# Substitutions in a minibinder against an AraC-like ligand binding domain

The starting design was a 68-residue minibinder with three helices and a short C-terminal strand, modelled against an AraC-like ligand binding domain protein from Flavobacteriaceae.

Target sequence: MNPLKTIPNISFESEENEKDFECLNLSKLFAKIKGGLSHNPNLPHRVGFFALLIVTNGQGTHQIDLKEYPLKKGTVLKIAKGQVHAFQENPNYEGFLILFTEEFVLNYFSKSSIEFISHLYNYHINEPLVEEGNLNEVFLWSWNTTTPRQKEIL

Starting design: SVEDIKKALEELLERGPPPEVAAEIVKIIQEIEENEDPETQRELMKAAIKAILKLVYNGVLITIQQNQ

The binder's first helix lay along target C23, N25, T56 and F96, and its S1 made a backbone hydrogen bond with target C23. Its third helix covered a hydrophobic surface that included target F21, I98, F100, F104, Y108 and F109, with binder R42 forming a salt bridge to target D20. The C-terminal strand rested near target N134, E137 and V138.

All structures and outcomes here were computed, and none was measured in an experiment. Each variant was made from the running best, initially the starting design, and substitutions always refer to the binder.

## K7E+M45Q

Versus the running best, K7E+M45Q was predicted to bind about equally well. In helix 1, glutamate leaned on target F96 as lysine had, and in helix 3, glutamine took over methionine's contact with target F21. The pose shifted, giving binder D4 a salt bridge to target K28 but costing binder R15 its hydrogen bond to target G74. Neither substitution was kept.

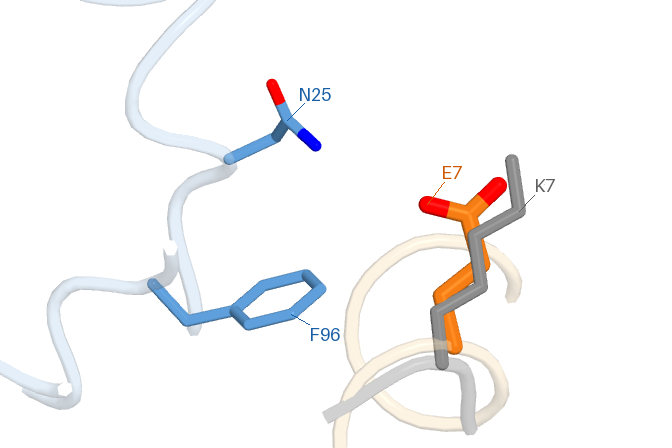
K7E beside target N25 and F96, with the old side chain in gray, the new one in orange and target residues in blue. Only one of the repeated predictions is pictured each time, with dashes for its possible hydrogen bonds; the text follows the consensus of the predictions, so the two can differ.

## A8G+I52A+I62V

A first look at A8G+I52A+I62V suggested much weaker predicted binding, and the binder could not be placed reliably. All three substitutions trimmed side chains that had touched the target: binder A8 at target F96, binder I52 at target I98, and binder I62 at target E137 and V138. Lost hydrophobic surface, or glycine loosening helix 1, could have been responsible. The set was discarded.

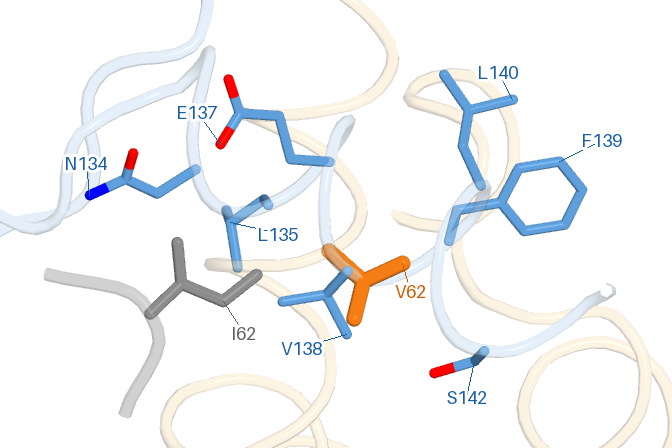
I62V, laid onto the earlier design's pose, near target E137, V138 and F139.

## R15N+M45K

Here R15N+M45K kept predicted binding steady. The shorter asparagine in helix 1 gave up arginine's hydrogen bond to the backbone of target G74 and only grazed target L135 and N136. Lysine stayed against target F21 and formed salt bridges with target E16, E18 and E22. Gains and losses may have cancelled in the shifted pose, and the running best was unchanged.

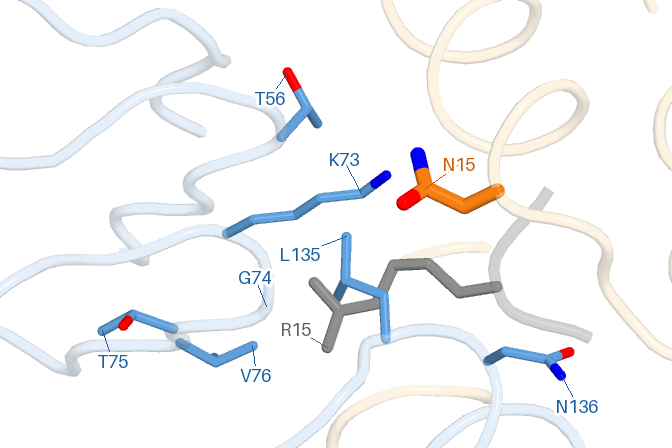
R15N with target T56, K73, G74, L135 and N136.

## P17V+E43K+L61M

Compared with the running best, P17V+E43K+L61M was expected to bind about as well. Binder loop residue 17 traded a faint contact with target F139 for one with target W143. Binder positions 43 and 61 had no lasting target contact before or after, which probably explained the indifference. None was carried forward.

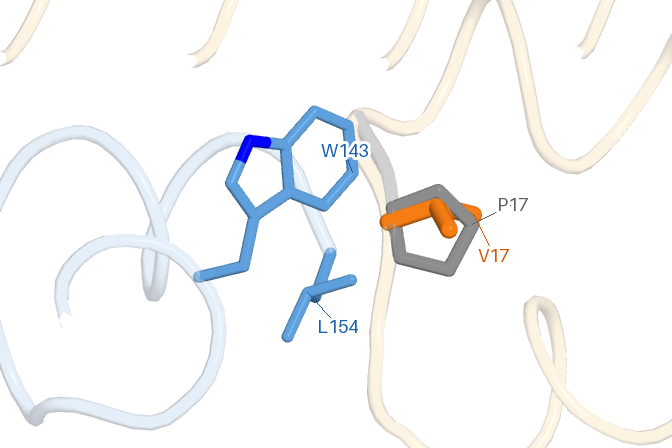
P17V near target W143 and L154, with the old binder laid onto the new pose.

## K7E+L53F+Y57K

On a quick pass, K7E+L53F+Y57K seemed to help predicted binding. In a shifted pose, binder E7 hydrogen-bonded to target N25 and formed a salt bridge with target K28. In helix 3, phenylalanine kept leucine's contacts with target F100 and F109 and also reached target L52 and I117, as a broad ring in a hydrophobic pocket might. Binder K57 held on to target F116 but lost tyrosine's contacts with target L120 and I153. This comparison could not divide the credit, and all three entered the running best.

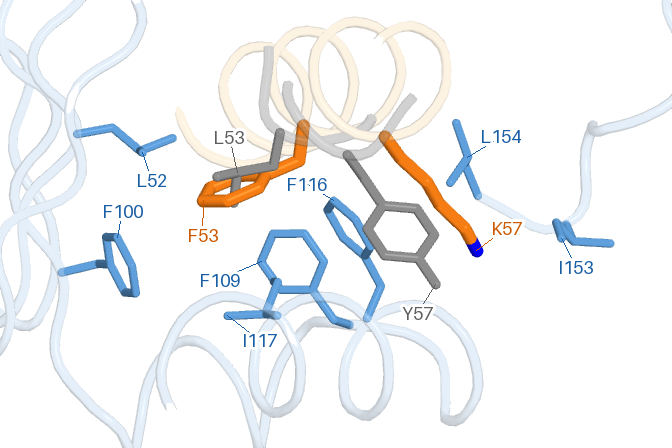
L53F and Y57K with target L52, F100, F109, F116 and I117.

## K50G

Here K50G left computed binding about level. The helix 3 lysine had rested against target Y108 and F109, whereas glycine merely brushed F109. Removing a whole side chain at so little cost suggested that this contact contributed little, although a shift in pose may have compensated. The running best kept K50.

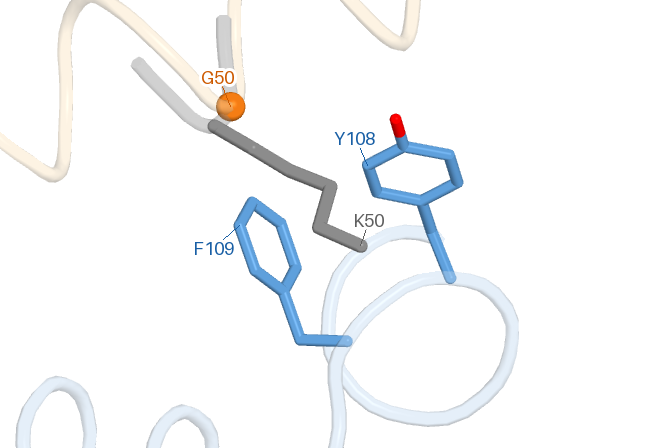
K50G beside target Y108 and F109.

## K46W

Versus the running best, K46W was predicted to bind far worse, with no dependable pose. The helix 3 lysine had lain among target F21, F104 and Y108. Tryptophan might seem a natural partner for these rings, but lysine's slender, flexible chain can probably fit where a rigid indole cannot. The substitution was dropped.

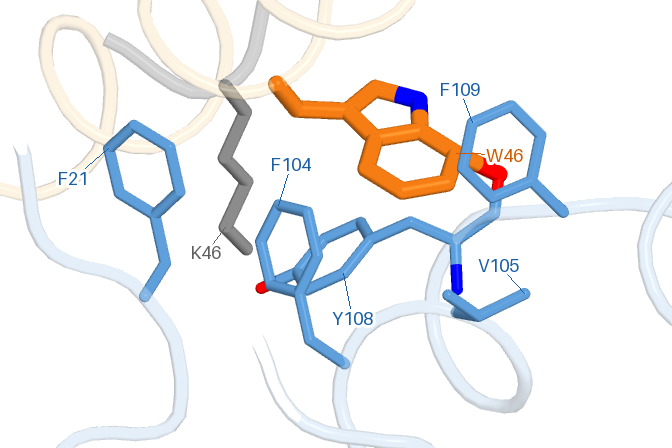
K46W among target F21, F104, Y108 and F109.

## F53L

A quick assessment of F53L pointed to weaker predicted binding. Phenylalanine had touched target L52, F100, F109 and I117, but in the shifted pose leucine retained only F109. This reversion isolated position 53, supporting the inference that the ring filled the pocket better and had contributed to the earlier gain. Binder F53 stayed.

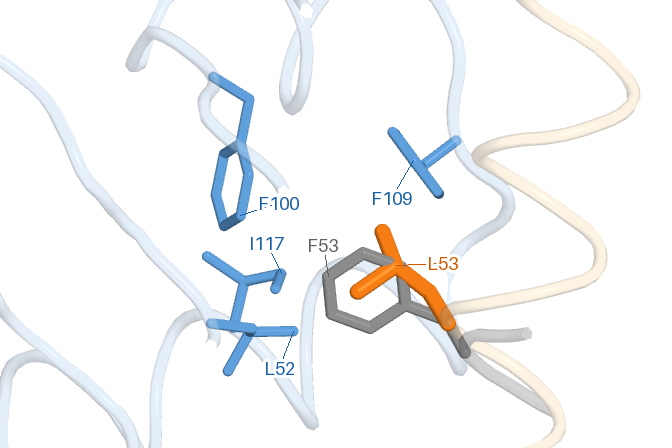
F53L with target L52, F100, F109 and I117.

## E7D+F53L

Here E7D+F53L lowered predicted binding. Aspartate, a carbon shorter than glutamate, lost the links to target N25 and K28 and only skimmed target F96. Leucine touched target L52 and F109 but missed F100 and I117. Since F53L alone had already been unfavorable, no separate penalty could be assigned to E7D. Neither was kept.

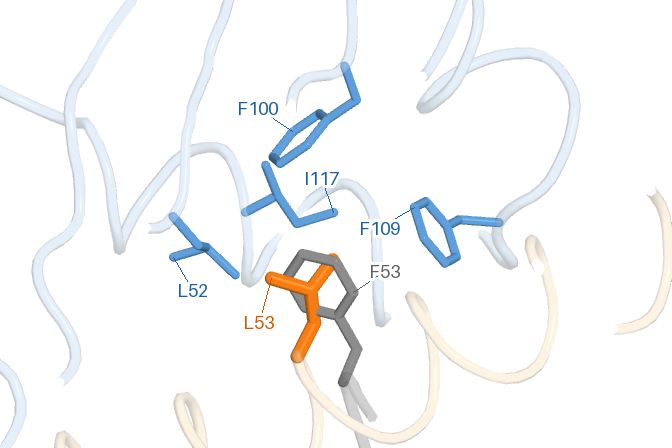
F53L, from the variant that also carried E7D, with target L52, F100, F109 and I117.

## A47Q+K54V

Set against the running best, A47Q+K54V was expected to bind much worse, and its position on the target was uncertain. The backbone of binder A47 had hydrogen-bonded to target Y108, while binder K54 had no stable target contact. Glutamine may have crowded that close approach, or valine, a poor helix former, may have disturbed helix 3. Both were discarded.

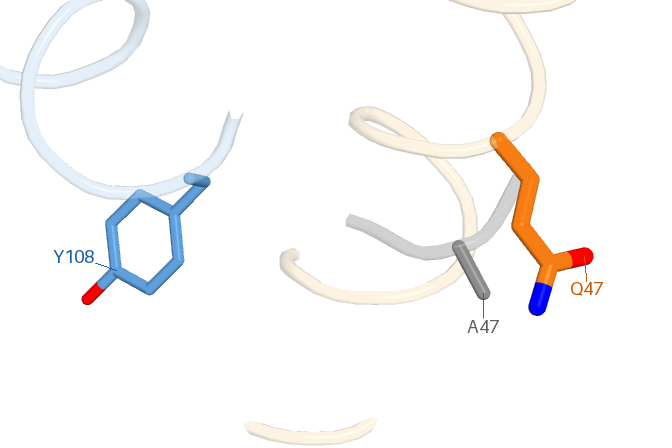
A47Q beside target Y108.

## R15F

At first pass, R15F appeared to improve predicted binding. By this stage the helix 1 arginine only grazed target V55, T56, K73 and G74. Phenylalanine settled against target T56, K73 and G74, plausibly because a flat ring covered this patch better than a mobile, charged chain. As the pose shifted, binder K46 and K50 gained hydrogen bonds to target Y108, and binder L61 met target G74. R15F joined the running best.

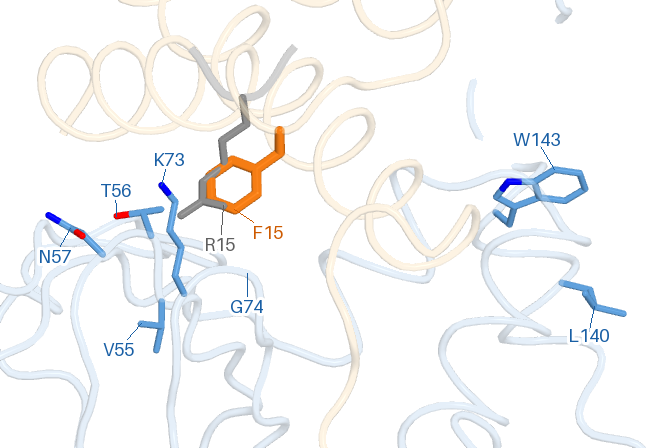
R15F with target V55, T56, K73 and G74.

## F53M+Q66E

Here F53M+Q66E reduced computed binding. Methionine reached target L52, F100 and F109, but not I117. Near the C-terminus, binder Q66 had lain against target Y69, L77 and K78 and hydrogen-bonded to the K78 backbone. Glutamate hardly touched K78 despite its opposite charge, perhaps because it lacked glutamine's hydrogen-bond donor. Either loss could have mattered, and neither substitution was retained.

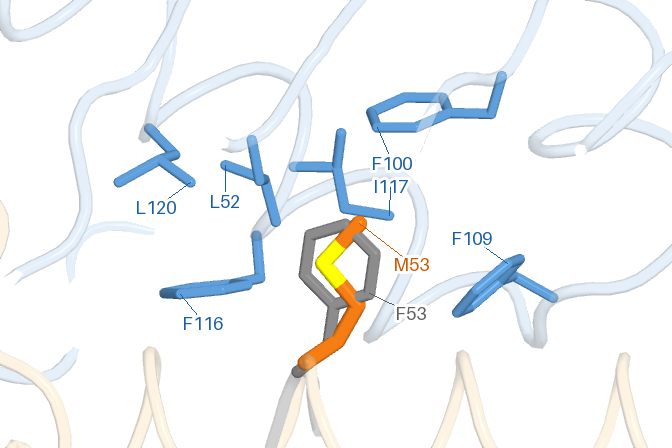
F53M with target L52, F100, F109 and I117.

## E7W

Versus the running best, E7W was predicted to bind about equally well. Tryptophan exchanged glutamate's hydrogen bond to target N25 for contact across target N25, G95 and F96. Nearby, binder E11 lost both its hydrogen bond to target T56 and an unfavorable approach to target E94. Position 7 seemed tolerant of very different chemistry, and the running best kept E7.

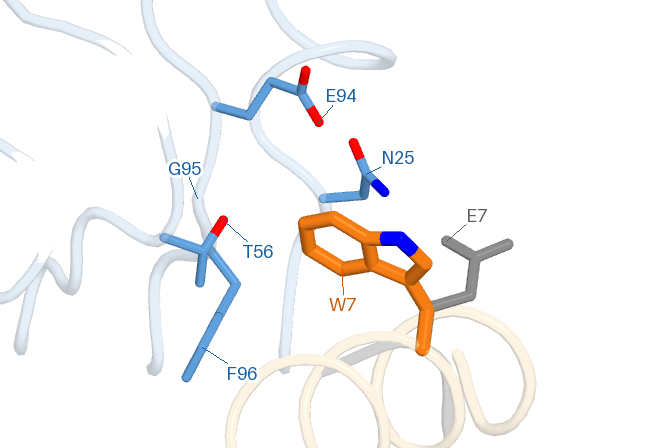
E7W near target N25, G95 and F96, with the old binder laid onto the new pose.

## T63V+I64V

A quick look at T63V+I64V indicated stronger predicted binding. Both sat in the binder's strand, which by now paired with the target backbone at V76. Binder V63 made firm contact with target L120, which threonine had only brushed, plausibly because a methyl suited the leucine better than a hydroxyl. Binder V64 kept the backbone pairing and the contact with target L77, exchanging side-chain contact with target T75 and V76 for Y69. Binder E11 also moved clear of target E94. The effects could not be separated, and both substitutions entered the running best.

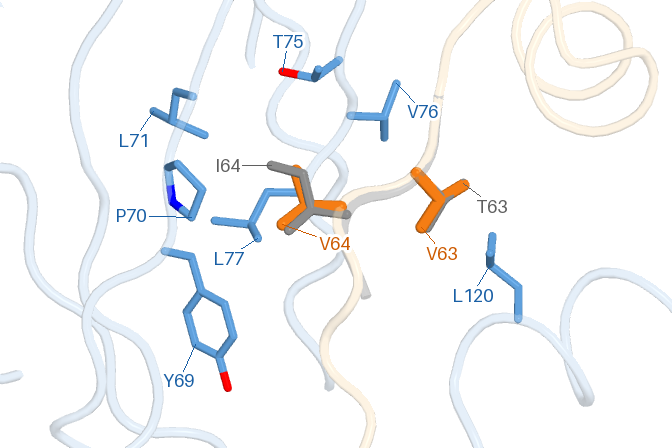
T63V and I64V with target Y69, T75, V76, L77 and L120.

## F15H+R42L+F53I

Here F15H+R42L+F53I lowered predicted binding sharply. Histidine kept target T56 and K73 but lost G74. Leucine stayed on target F21 but could not replace arginine's salt bridge to target D20. Isoleucine touched target F109 and I117 while missing L52 and F100. The pose shifted, and the binder's N-terminus lost hydrogen bonds to target C23 and N25. With several sites weakened together, no single substitution could be blamed, and all were dropped.

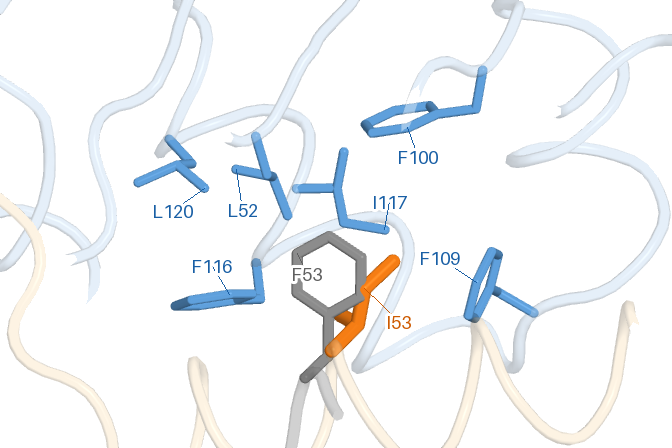
F53I with target L52, F100, F109 and I117.

## I5M

Relative to the running best, I5M was expected to bind about as well. In helix 1, methionine rested against target C23 just as isoleucine had, suggesting that either hydrophobic shape could serve. The running best kept I5.

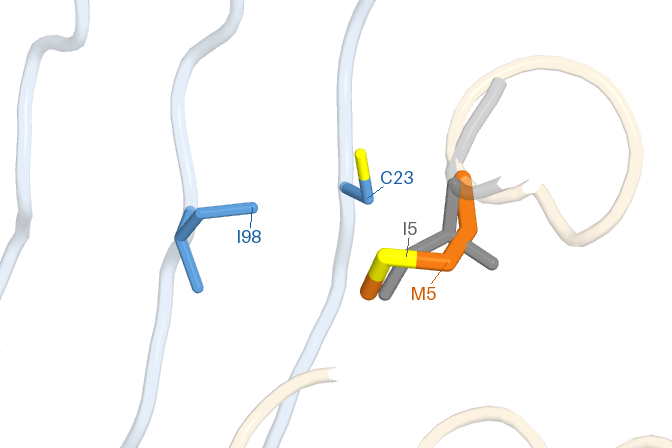
I5M near target C23 and I98.

## S1N

On a first pass, S1N seemed neutral for predicted binding. The binder's first residue hydrogen-bonded to target E22 and C23 through its backbone, which probably explained why the side chain mattered little. Binder D4 lost contact with target L24 at no evident cost. The substitution was not adopted.

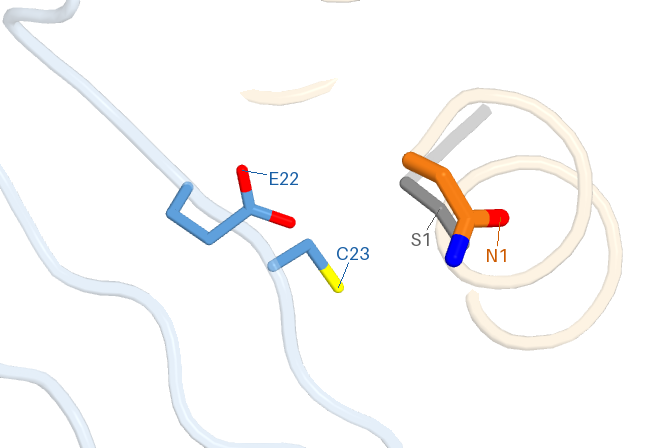
S1N beside target E22 and C23.

## L61F+V63F

Here L61F+V63F weakened predicted binding. Binder L61, in the loop before the strand, had nestled against target I54, G74 and V76, and binder V63 against target L120. Neither phenylalanine held a lasting contact, and binder V64 lost target Y69. One or both rings were probably too bulky for these sites, and neither was kept.

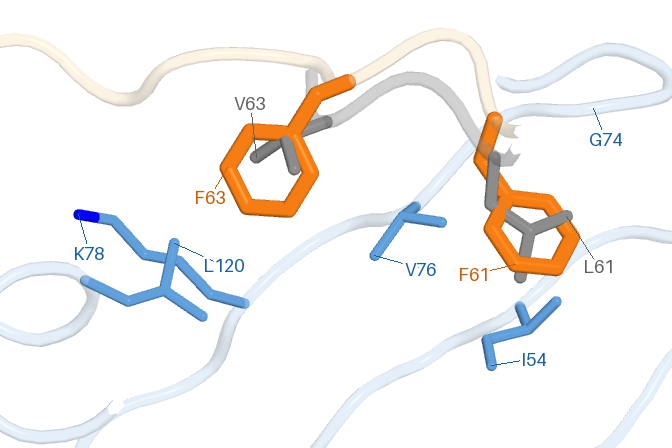
L61F and V63F with target I54, G74, V76 and L120.

## The final design and what the predictions favor

The best design overall carried K7E+R15F+L53F+Y57K+T63V+I64V. It was predicted to bind far better than the starting design, with a confidently modelled interface.

Final design: SVEDIKEALEELLEFGPPPEVAAEIVKIIQEIEENEDPETQRELMKAAIKAIFKLVKNGVLIVVQQNQ

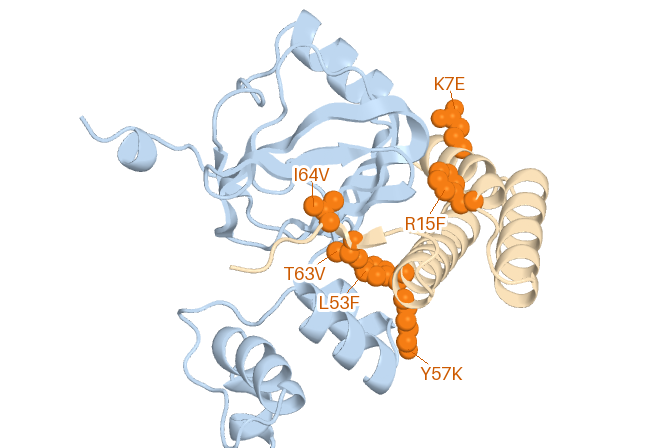
The whole final complex, with the target in pale blue, the binder in pale orange and side chains that differ from the start as orange spheres.

The predictions favored phenylalanine at two binder positions, each supported by a single substitution: 53, in the pocket of target L52, F100, F109 and I117, and 15, over target T56, K73 and G74. Along helix 3, they favored slender K46 among target F21, F104 and Y108. The best design also retained hydrophobic I49, small A47 and the salt bridge from binder R42 to target D20, though none was tested alone.

At the C-terminus, the favored arrangement was a strand paired with the backbone of target G74 and V76, with aliphatic side chains at binder 61, 63 and 64 and glutamine at 66. At the N-terminus, backbone hydrogen bonds to target E22 and C23 and a salt bridge from binder D4 to target K28 completed the interface. Binder positions 1, 5, 7, 45 and 50 tolerated change.

The predictions argued against tryptophan at binder 46 and leucine at 53. On the weaker evidence of combined substitutions, they also disfavored methionine or isoleucine at 53, rings at 61 and 63, A47Q+K54V, and trimming positions 8, 52 and 62 together.